Mutating an antibody Fv against a bacterial DUF2256 domain-containing protein

The surface this antibody covered on its target, a bacterial DUF2256 domain-containing protein, was rich in arginine and lysine. It took in an arginine-bearing loop, a hydrophobic patch of methionine and leucine, and one face of a charged helix near the C-terminus. All structures and effects described here were computed, and none was confirmed by experiment.

Target sequence: MDADASFWKRCSTCKKELPFAGMYWACNVSTCNRPRTALVFCSVSCWDAHVPMLRHRDAWAEERRSPTAAEWAREQREAERKERRRADRARRGSSS

Starting antibody: VH: QVQLVQSGSELKKPGASVRISCKASGYTYTFAFMNWVRQAPGQGLEWMGWINIVLGKTTYAQAFTGRFVFSLDTSVNTAYLQINSLEAGDTAVYYCAREEILFSELMLYWGQGTLVTVSS VL: QSALTQPPSASGSPGQSVTISCTGTSSDVRYFDYVSWYQQHPGSAPKLIIYEVSKRPSGVPDRFSGSKSGNTASLTVSGLQAEDEADYYCSSDYSSTTLVFGGGTKLTVL

Predicted complex (target, then binder):
Amino acid sequence: MDADASFWKRCSTCKKELPFAGMYWACNVSTCNRPRTALVFCSVSCWDAHVPMLRHRDAWAEERRSPTAAEWAREQREAERKERRRADRARRGSSS
Amino acid sequence: QVQLVQSGSELKKPGASVRISCKASGYTYTFAFMNWVRQAPGQGLEWMGWINIVLGKTTYAQAFTGRFVFSLDTSVNTAYLQINSLEAGDTAVYYCAREEILFSELMLYWGQGTLVTVSS
Amino acid sequence: QSALTQPPSASGSPGQSVTISCTGTSSDVRYFDYVSWYQQHPGSAPKLIIYEVSKRPSGVPDRFSGSKSGNTASLTVSGLQAEDEADYYCSSDYSSTTLVFGGGTKLTVL
């Protein structure tokens, strides 16, 4: 199910809810940090658990702050508008 | 090495439903995403969306919200695409594509594709 | 209509180099750091040949290379061989949650 307005995302390892405007942990490896697929962790322990499974080398956990609910809502609205503009361009191309 | 095997081709009438399976075999990692990609005859690739294997969370491209449903049965390492209320325009090959990270590299595995033909 | 523009075709003779472009119309630079390229032979599934603009998966020959400048990514296939005749697609992240493919380029080896 999609996240509700009371939390930001779920931990990639344990599925615990991560609060808005809170601290979380990320992996330094670029393939783990691609915005669309980013792995996020509630603790260094949960980050550490993913290392053997993905067989990372020279990896470390980075502490980060999650967005506020307002910041997150703004990002979601902007993503939706961008998708609508793409869909509208596709329709114009089809109809012409 | 991971292999993805999809269910066989389907011939359907408009209004019917179809469910395409994508079974992963070999050793797989739980930190993975299953993408679904459509390719209509003679056309290019079209990203439909994906499902997070760990969390079960789905994301659909705008054009695929509604009639298209992604799901998982992790007990048999299988992802599903269900297409409801089939239309002639749904005629295409449907691919599953599994993204995994191994040795700090992106691994992307593709199923062989499933042809769905919708014709009256 | 794709948000990523590729030329519909490209060609070259064996041993030559060919460059295929992939141009976004308006993209956040963050997302264009994750351009991928795929090769698809007729009747087969696509295969990843470049990710993160310029990285090659294990097993992909080094005659395939990728780069970007501004909002244009490029795939260069050097030392063309007959088996390089295929369709080539780019992809880019389009938002924090979505991805798009380019329209594809048919590469012919003359």

Numbering ran sequentially along each chain. At the start, heavy-chain Glu99 and light-chain Asp93 formed salt bridges with target Arg34 and Arg36, while heavy-chain Phe31 lay against target Met53 and Leu54. Each variant was made from and compared with the template, meaning the best design so far.

Light-chain aspartate 28 to glutamate left predicted binding about the same. The aspartate, in CDR-L1, had only grazed target Lys82, whereas the longer glutamate reached it to form a salt bridge. Exposed charge pairs compete with water, which may explain the lack of benefit.

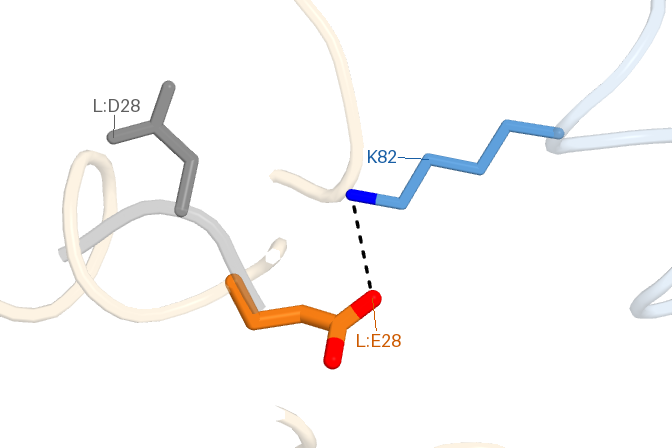
Light-chain aspartate 28 to glutamate, with the old side chain in gray, the new one in orange and target Lys82 in blue. The close-ups each come from a single predicted structure, whose polar contacts are dashed; a bond that most other predictions lack is treated as absent in the text.

With heavy-chain phenylalanine 103 to isoleucine, predicted affinity held steady. This CDR-H3 phenylalanine had rested against target Arg55 and Arg57 and shared a backbone hydrogen bond with target Leu54. Isoleucine merely brushed Arg55, but heavy-chain Ser104 gained a hydrogen bond to that arginine, possibly compensating.

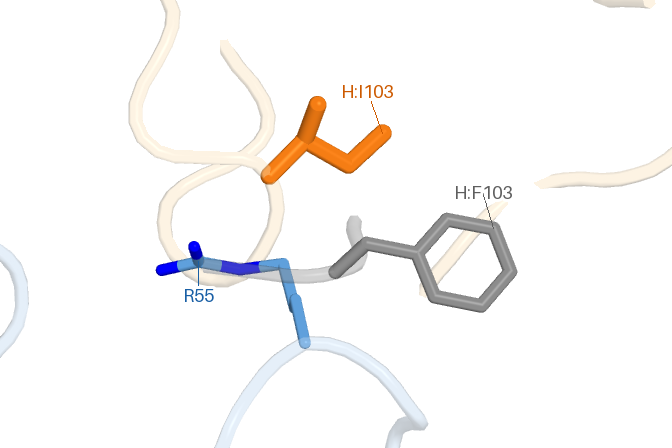
Heavy-chain phenylalanine 103 to isoleucine near target Arg55, with the old binder overlaid on the new pose.

Mutating light-chain tyrosine 31 to threonine made little difference to predicted binding. The ring's contact with target Pro35 gave way to a glancing one with target Lys82. New hydrogen bonds to target Thr31 elsewhere may have offset the loss.

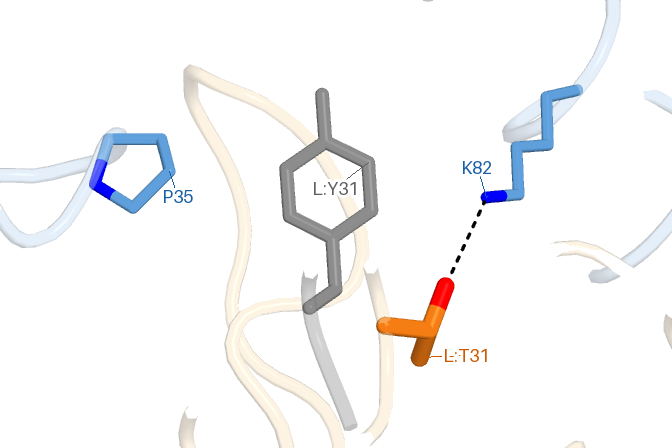
Light-chain tyrosine 31 to threonine, with target Pro35 and Lys82.

Heavy-chain leucine 102 to phenylalanine left predicted affinity essentially unchanged. Both side chains lay against target Arg55, so the larger ring apparently offered nothing beyond what leucine supplied.

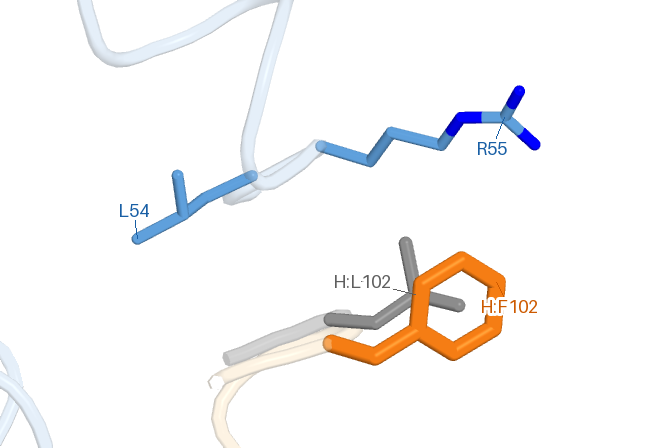
Heavy-chain leucine 102 to phenylalanine, with target Leu54 and Arg55.

After light-chain aspartate 28 to glutamine, predicted binding was much as before. The neutral amide turned a marginal contact with target Lys82 into a hydrogen bond. Together with the glutamate variant, this suggested that engaging the lysine was worth little by itself.

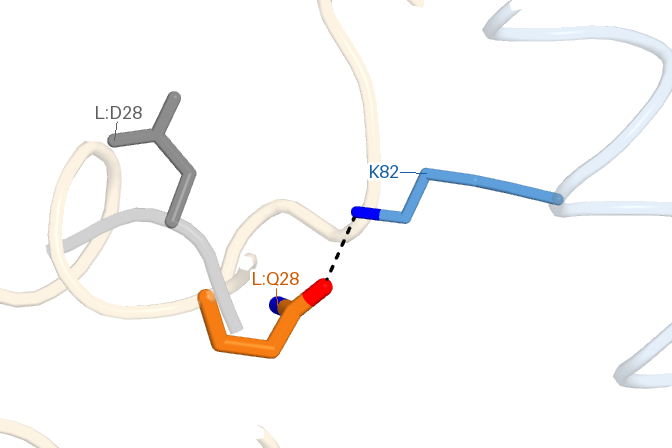
Light-chain aspartate 28 to glutamine beside target Lys82.

Heavy-chain isoleucine 101 to phenylalanine did not appreciably shift predicted affinity. Isoleucine had touched target Thr31, Cys32 and Leu54. The ring kept Thr31 and exchanged the others for target Thr37, seemingly an even trade.

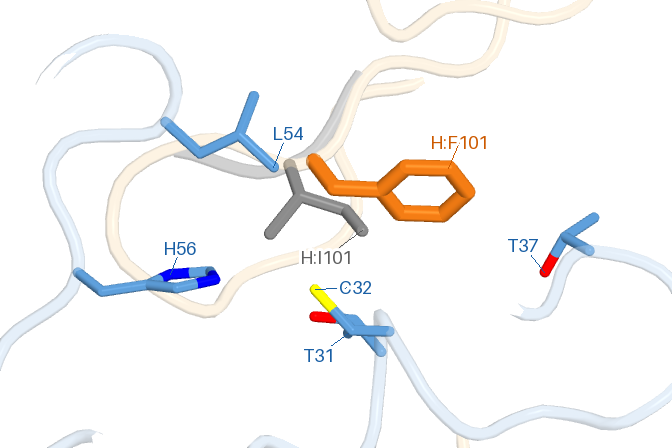
Heavy-chain isoleucine 101 to phenylalanine among target Thr31, Cys32, Thr37, Leu54 and His56.

For light-chain serine 26 to asparagine, predicted binding stayed level. Both small polar residues only skimmed target Lys82, as expected of a position on the rim of the interface.

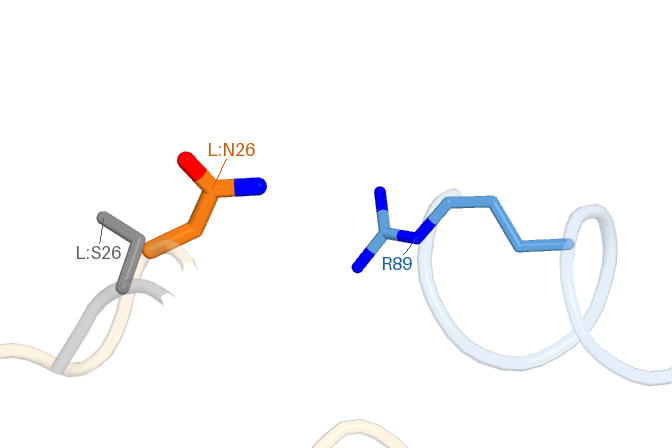
Light-chain serine 26 to asparagine, with target Arg89.

Heavy-chain leucine 55 to aspartate gave about the same predicted affinity. The leucine, in CDR-H2, had leaned on target Lys15. Despite its complementary charge, aspartate found no lasting partner, and neighboring heavy-chain Val54 lost its backbone hydrogen bond to that lysine. This edge therefore seemed to contribute little.

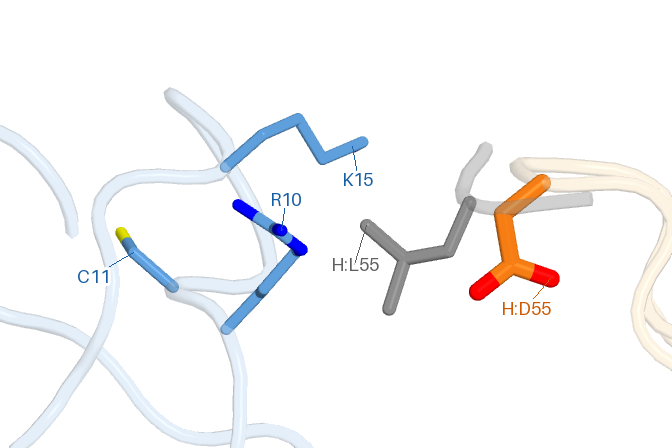
Heavy-chain leucine 55 to aspartate, with target Arg10, Cys11 and Lys15.

Changing heavy-chain leucine 102 to valine had no clear effect on predicted binding. The shorter side chain no longer reached target Arg55. Since leucine, phenylalanine and valine fared alike, that contact appeared dispensable, and the starting antibody remained the template.

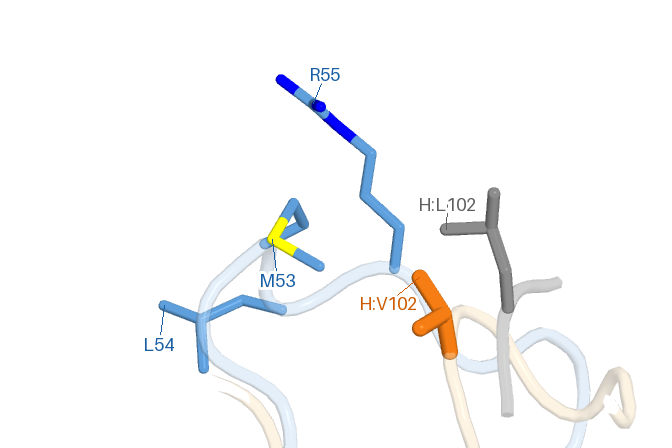
Heavy-chain leucine 102 to valine, with target Met53, Leu54 and Arg55.

With heavy-chain leucine 108 to valine, predicted affinity rose. Neither residue, at the base of CDR-H3, made a persistent contact with the target. Elsewhere, light-chain Arg30 gained a salt bridge with target Glu75, the heavy-chain Ser104 backbone hydrogen-bonded to target Thr31, and light-chain Tyr34 bonded to the backbone of target Ser30. The smaller side chain may have let the loops settle differently, although both hydrogen bonds had appeared separately in earlier variants without benefit. This variant became the template.

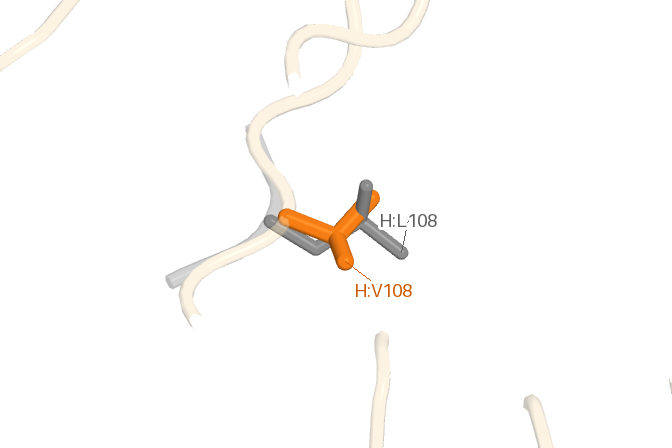
Heavy-chain leucine 108 to valine, with no target residue near enough to be drawn.

Heavy-chain serine 104 to aspartate improved predicted binding. Serine had offered only its backbone hydrogen bond to target Thr31. Aspartate kept that, settled against target Val29 and added a hydrogen bond to target His56. A carboxylate is a good acceptor, and it probably suited a histidine flanked in sequence by arginines. The mutation joined Val108 in the template.

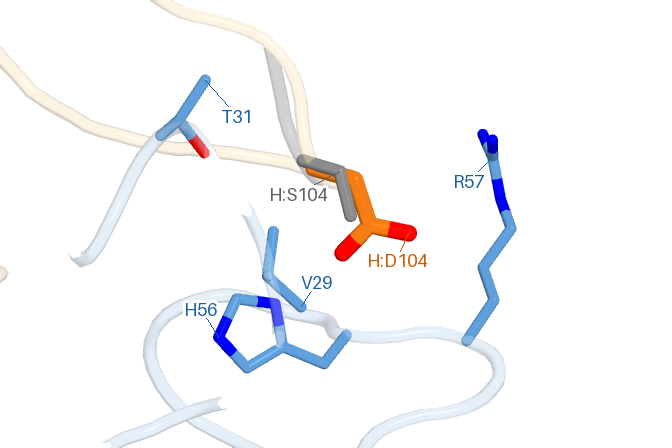
Heavy-chain serine 104 to aspartate among target Val29, Thr31, His56 and Arg57.

Light-chain tyrosine 34 to phenylalanine left predicted affinity close to the template's. Either ring lay against target Arg34 and Pro35, suggesting that the hydroxyl mattered little.

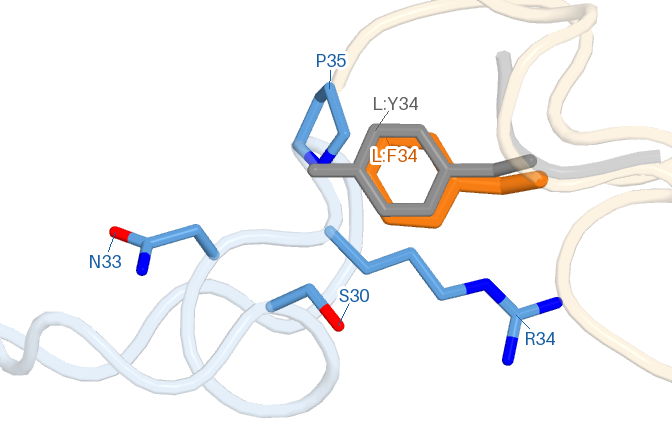
Light-chain tyrosine 34 to phenylalanine, with target Ser30, Asn33, Arg34 and Pro35.

On mutating light-chain tyrosine 34 to asparagine, predicted binding was again largely unchanged. Asparagine still touched target Arg34 but lost Pro35, and light-chain Asp93 lost its salt bridge to Arg34. Heavy-chain Leu106 came into contact with that arginine and may have made up the difference.

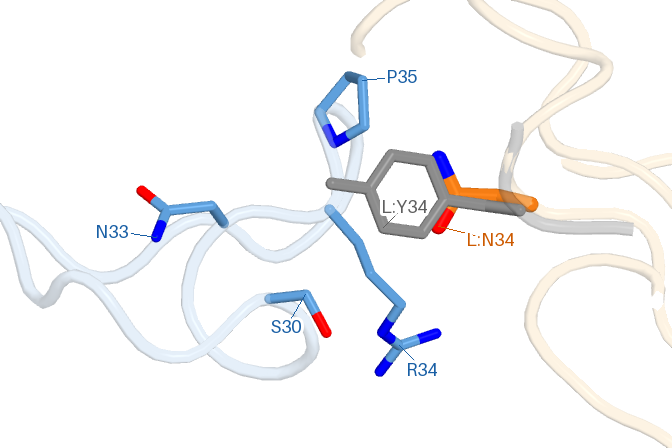
Light-chain tyrosine 34 to asparagine, with target Ser30, Asn33, Arg34 and Pro35.

Heavy-chain tyrosine 27 to phenylalanine hardly moved predicted affinity. On this template, neither residue at this CDR-H1 position engaged the target consistently, so removing the hydroxyl took away no direct interaction.

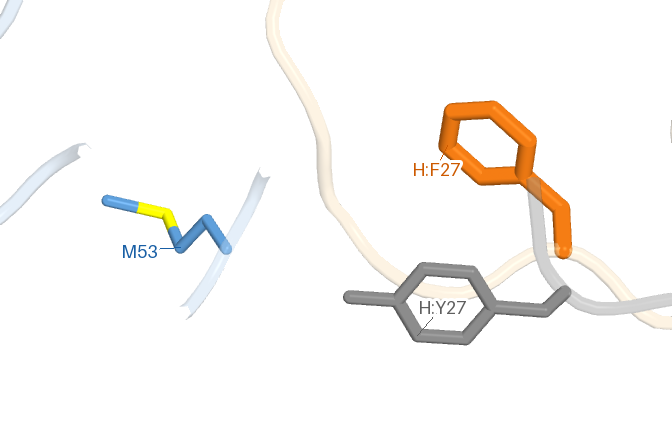
Heavy-chain tyrosine 27 to phenylalanine near target Met53.

After heavy-chain valine 54 to alanine, predicted affinity rose. The backbone hydrogen bond to target Lys15 survived, and the gains lay elsewhere. Heavy-chain Tyr27 now hydrogen-bonded to the backbone of target Met53 and rested on target Arg55, while light-chain Asp28 formed a salt bridge with target Lys82. Light-chain Asp93 gave up a hydrogen bond to the backbone of target Arg36. Trimming the side chain may have allowed the antibody to reseat, though the local contacts did not explain the gain. Ala54 was carried into the template.

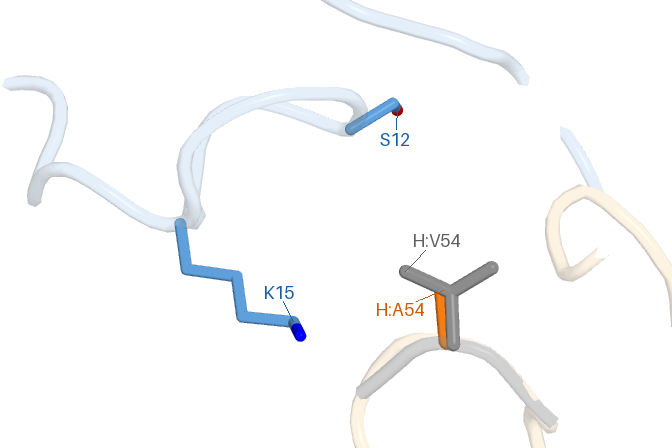
Heavy-chain valine 54 to alanine, with target Ser12 and Lys15.

Light-chain serine 96 to threonine kept predicted binding about where it was. Both residues, in CDR-L3, sat loosely beside target Pro35, Arg36, Glu75 and Gln76, and the extra methyl group tightened none of those contacts.

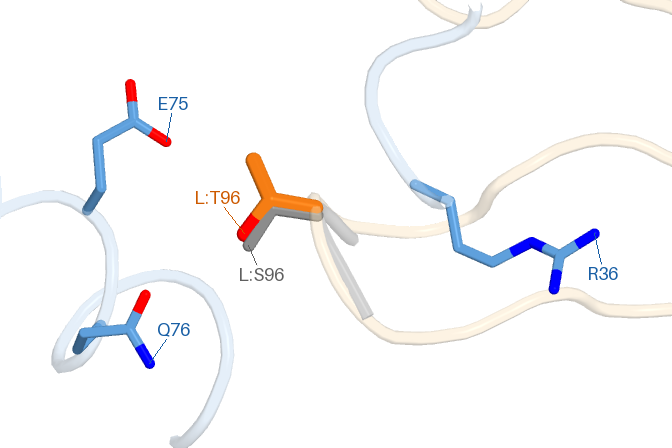
Light-chain serine 96 to threonine, with target Arg36, Glu75 and Gln76.

With heavy-chain lysine 57 to glutamate, predicted affinity showed no real change. Lysine had lacked a stable partner, and glutamate only approached target Arg10, while heavy-chain Ala54 lost its bond to target Lys15. Reversing the charge near a basic surface was apparently not enough.

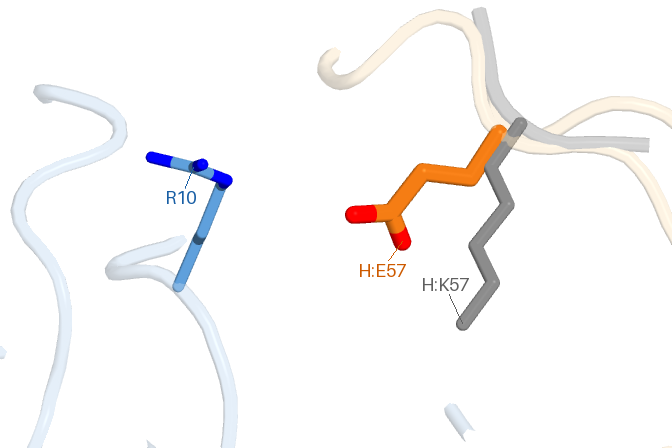
Heavy-chain lysine 57 to glutamate near target Arg10.

Heavy-chain tyrosine 29 to serine left predicted binding roughly unchanged. The ring had covered target Met53 and Leu54, which serine scarcely reached. The contacts did not show why this was tolerated, although other heavy-chain residues covered the same patch.

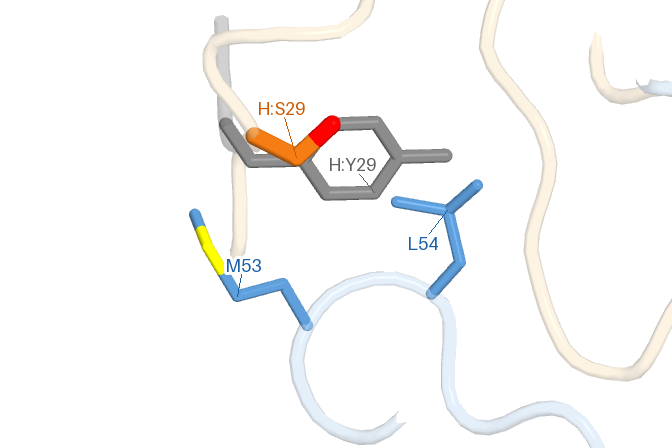
Heavy-chain tyrosine 29 to serine, with target Met53 and Leu54.

The best design overall carried three heavy-chain mutations: leucine 108 to valine, serine 104 to aspartate and valine 54 to alanine. Its predicted binding was greatly improved over the start, with moderate confidence in the modelled interface.

Final antibody: VH: QVQLVQSGSELKKPGASVRISCKASGYTYTFAFMNWVRQAPGQGLEWMGWINIALGKTTYAQAFTGRFVFSLDTSVNTAYLQINSLEAGDTAVYYCAREEILFDELMVYWGQGTLVTVSS VL: QSALTQPPSASGSPGQSVTISCTGTSSDVRYFDYVSWYQQHPGSAPKLIIYEVSKRPSGVPDRFSGSKSGNTASLTVSGLQAEDEADYYCSSDYSSTTLVFGGGTKLTVL

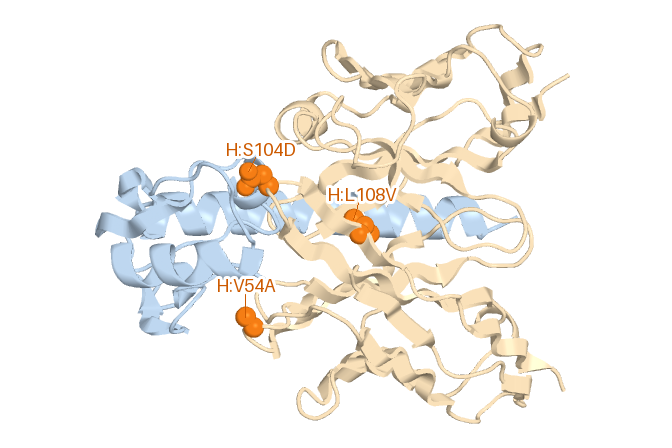
The final complex, with the target in pale blue, the antibody in pale orange and the mutated side chains as orange spheres.

Against this target, the predictions favored acidic side chains with definite partners. Heavy-chain Glu99 and light-chain Asp93 paired with target Arg34 and Arg36, and heavy-chain Asp104 reached target His56. Aromatic residues supplied much of the surrounding contact, with heavy-chain Phe31 on the target's Met53 and Leu54 patch, heavy-chain Phe33 and Trp50 on target Thr37, and light-chain Tyr94 along target Lys82 and Arg86. Of these positions only 104 was mutated, so the importance of the rest was inferred from the structures. The predictions also favored smaller side chains at heavy-chain 54 and 108, where the benefit seemed indirect.

No variant clearly reduced predicted binding, so what to avoid was mainly unproductive change. The predictions gave no reward for larger rings at heavy-chain 101 and 102, for acids without a firm partner at heavy-chain 55 and 57, or for longer polar side chains at light-chain 26 and 28 near target Lys82.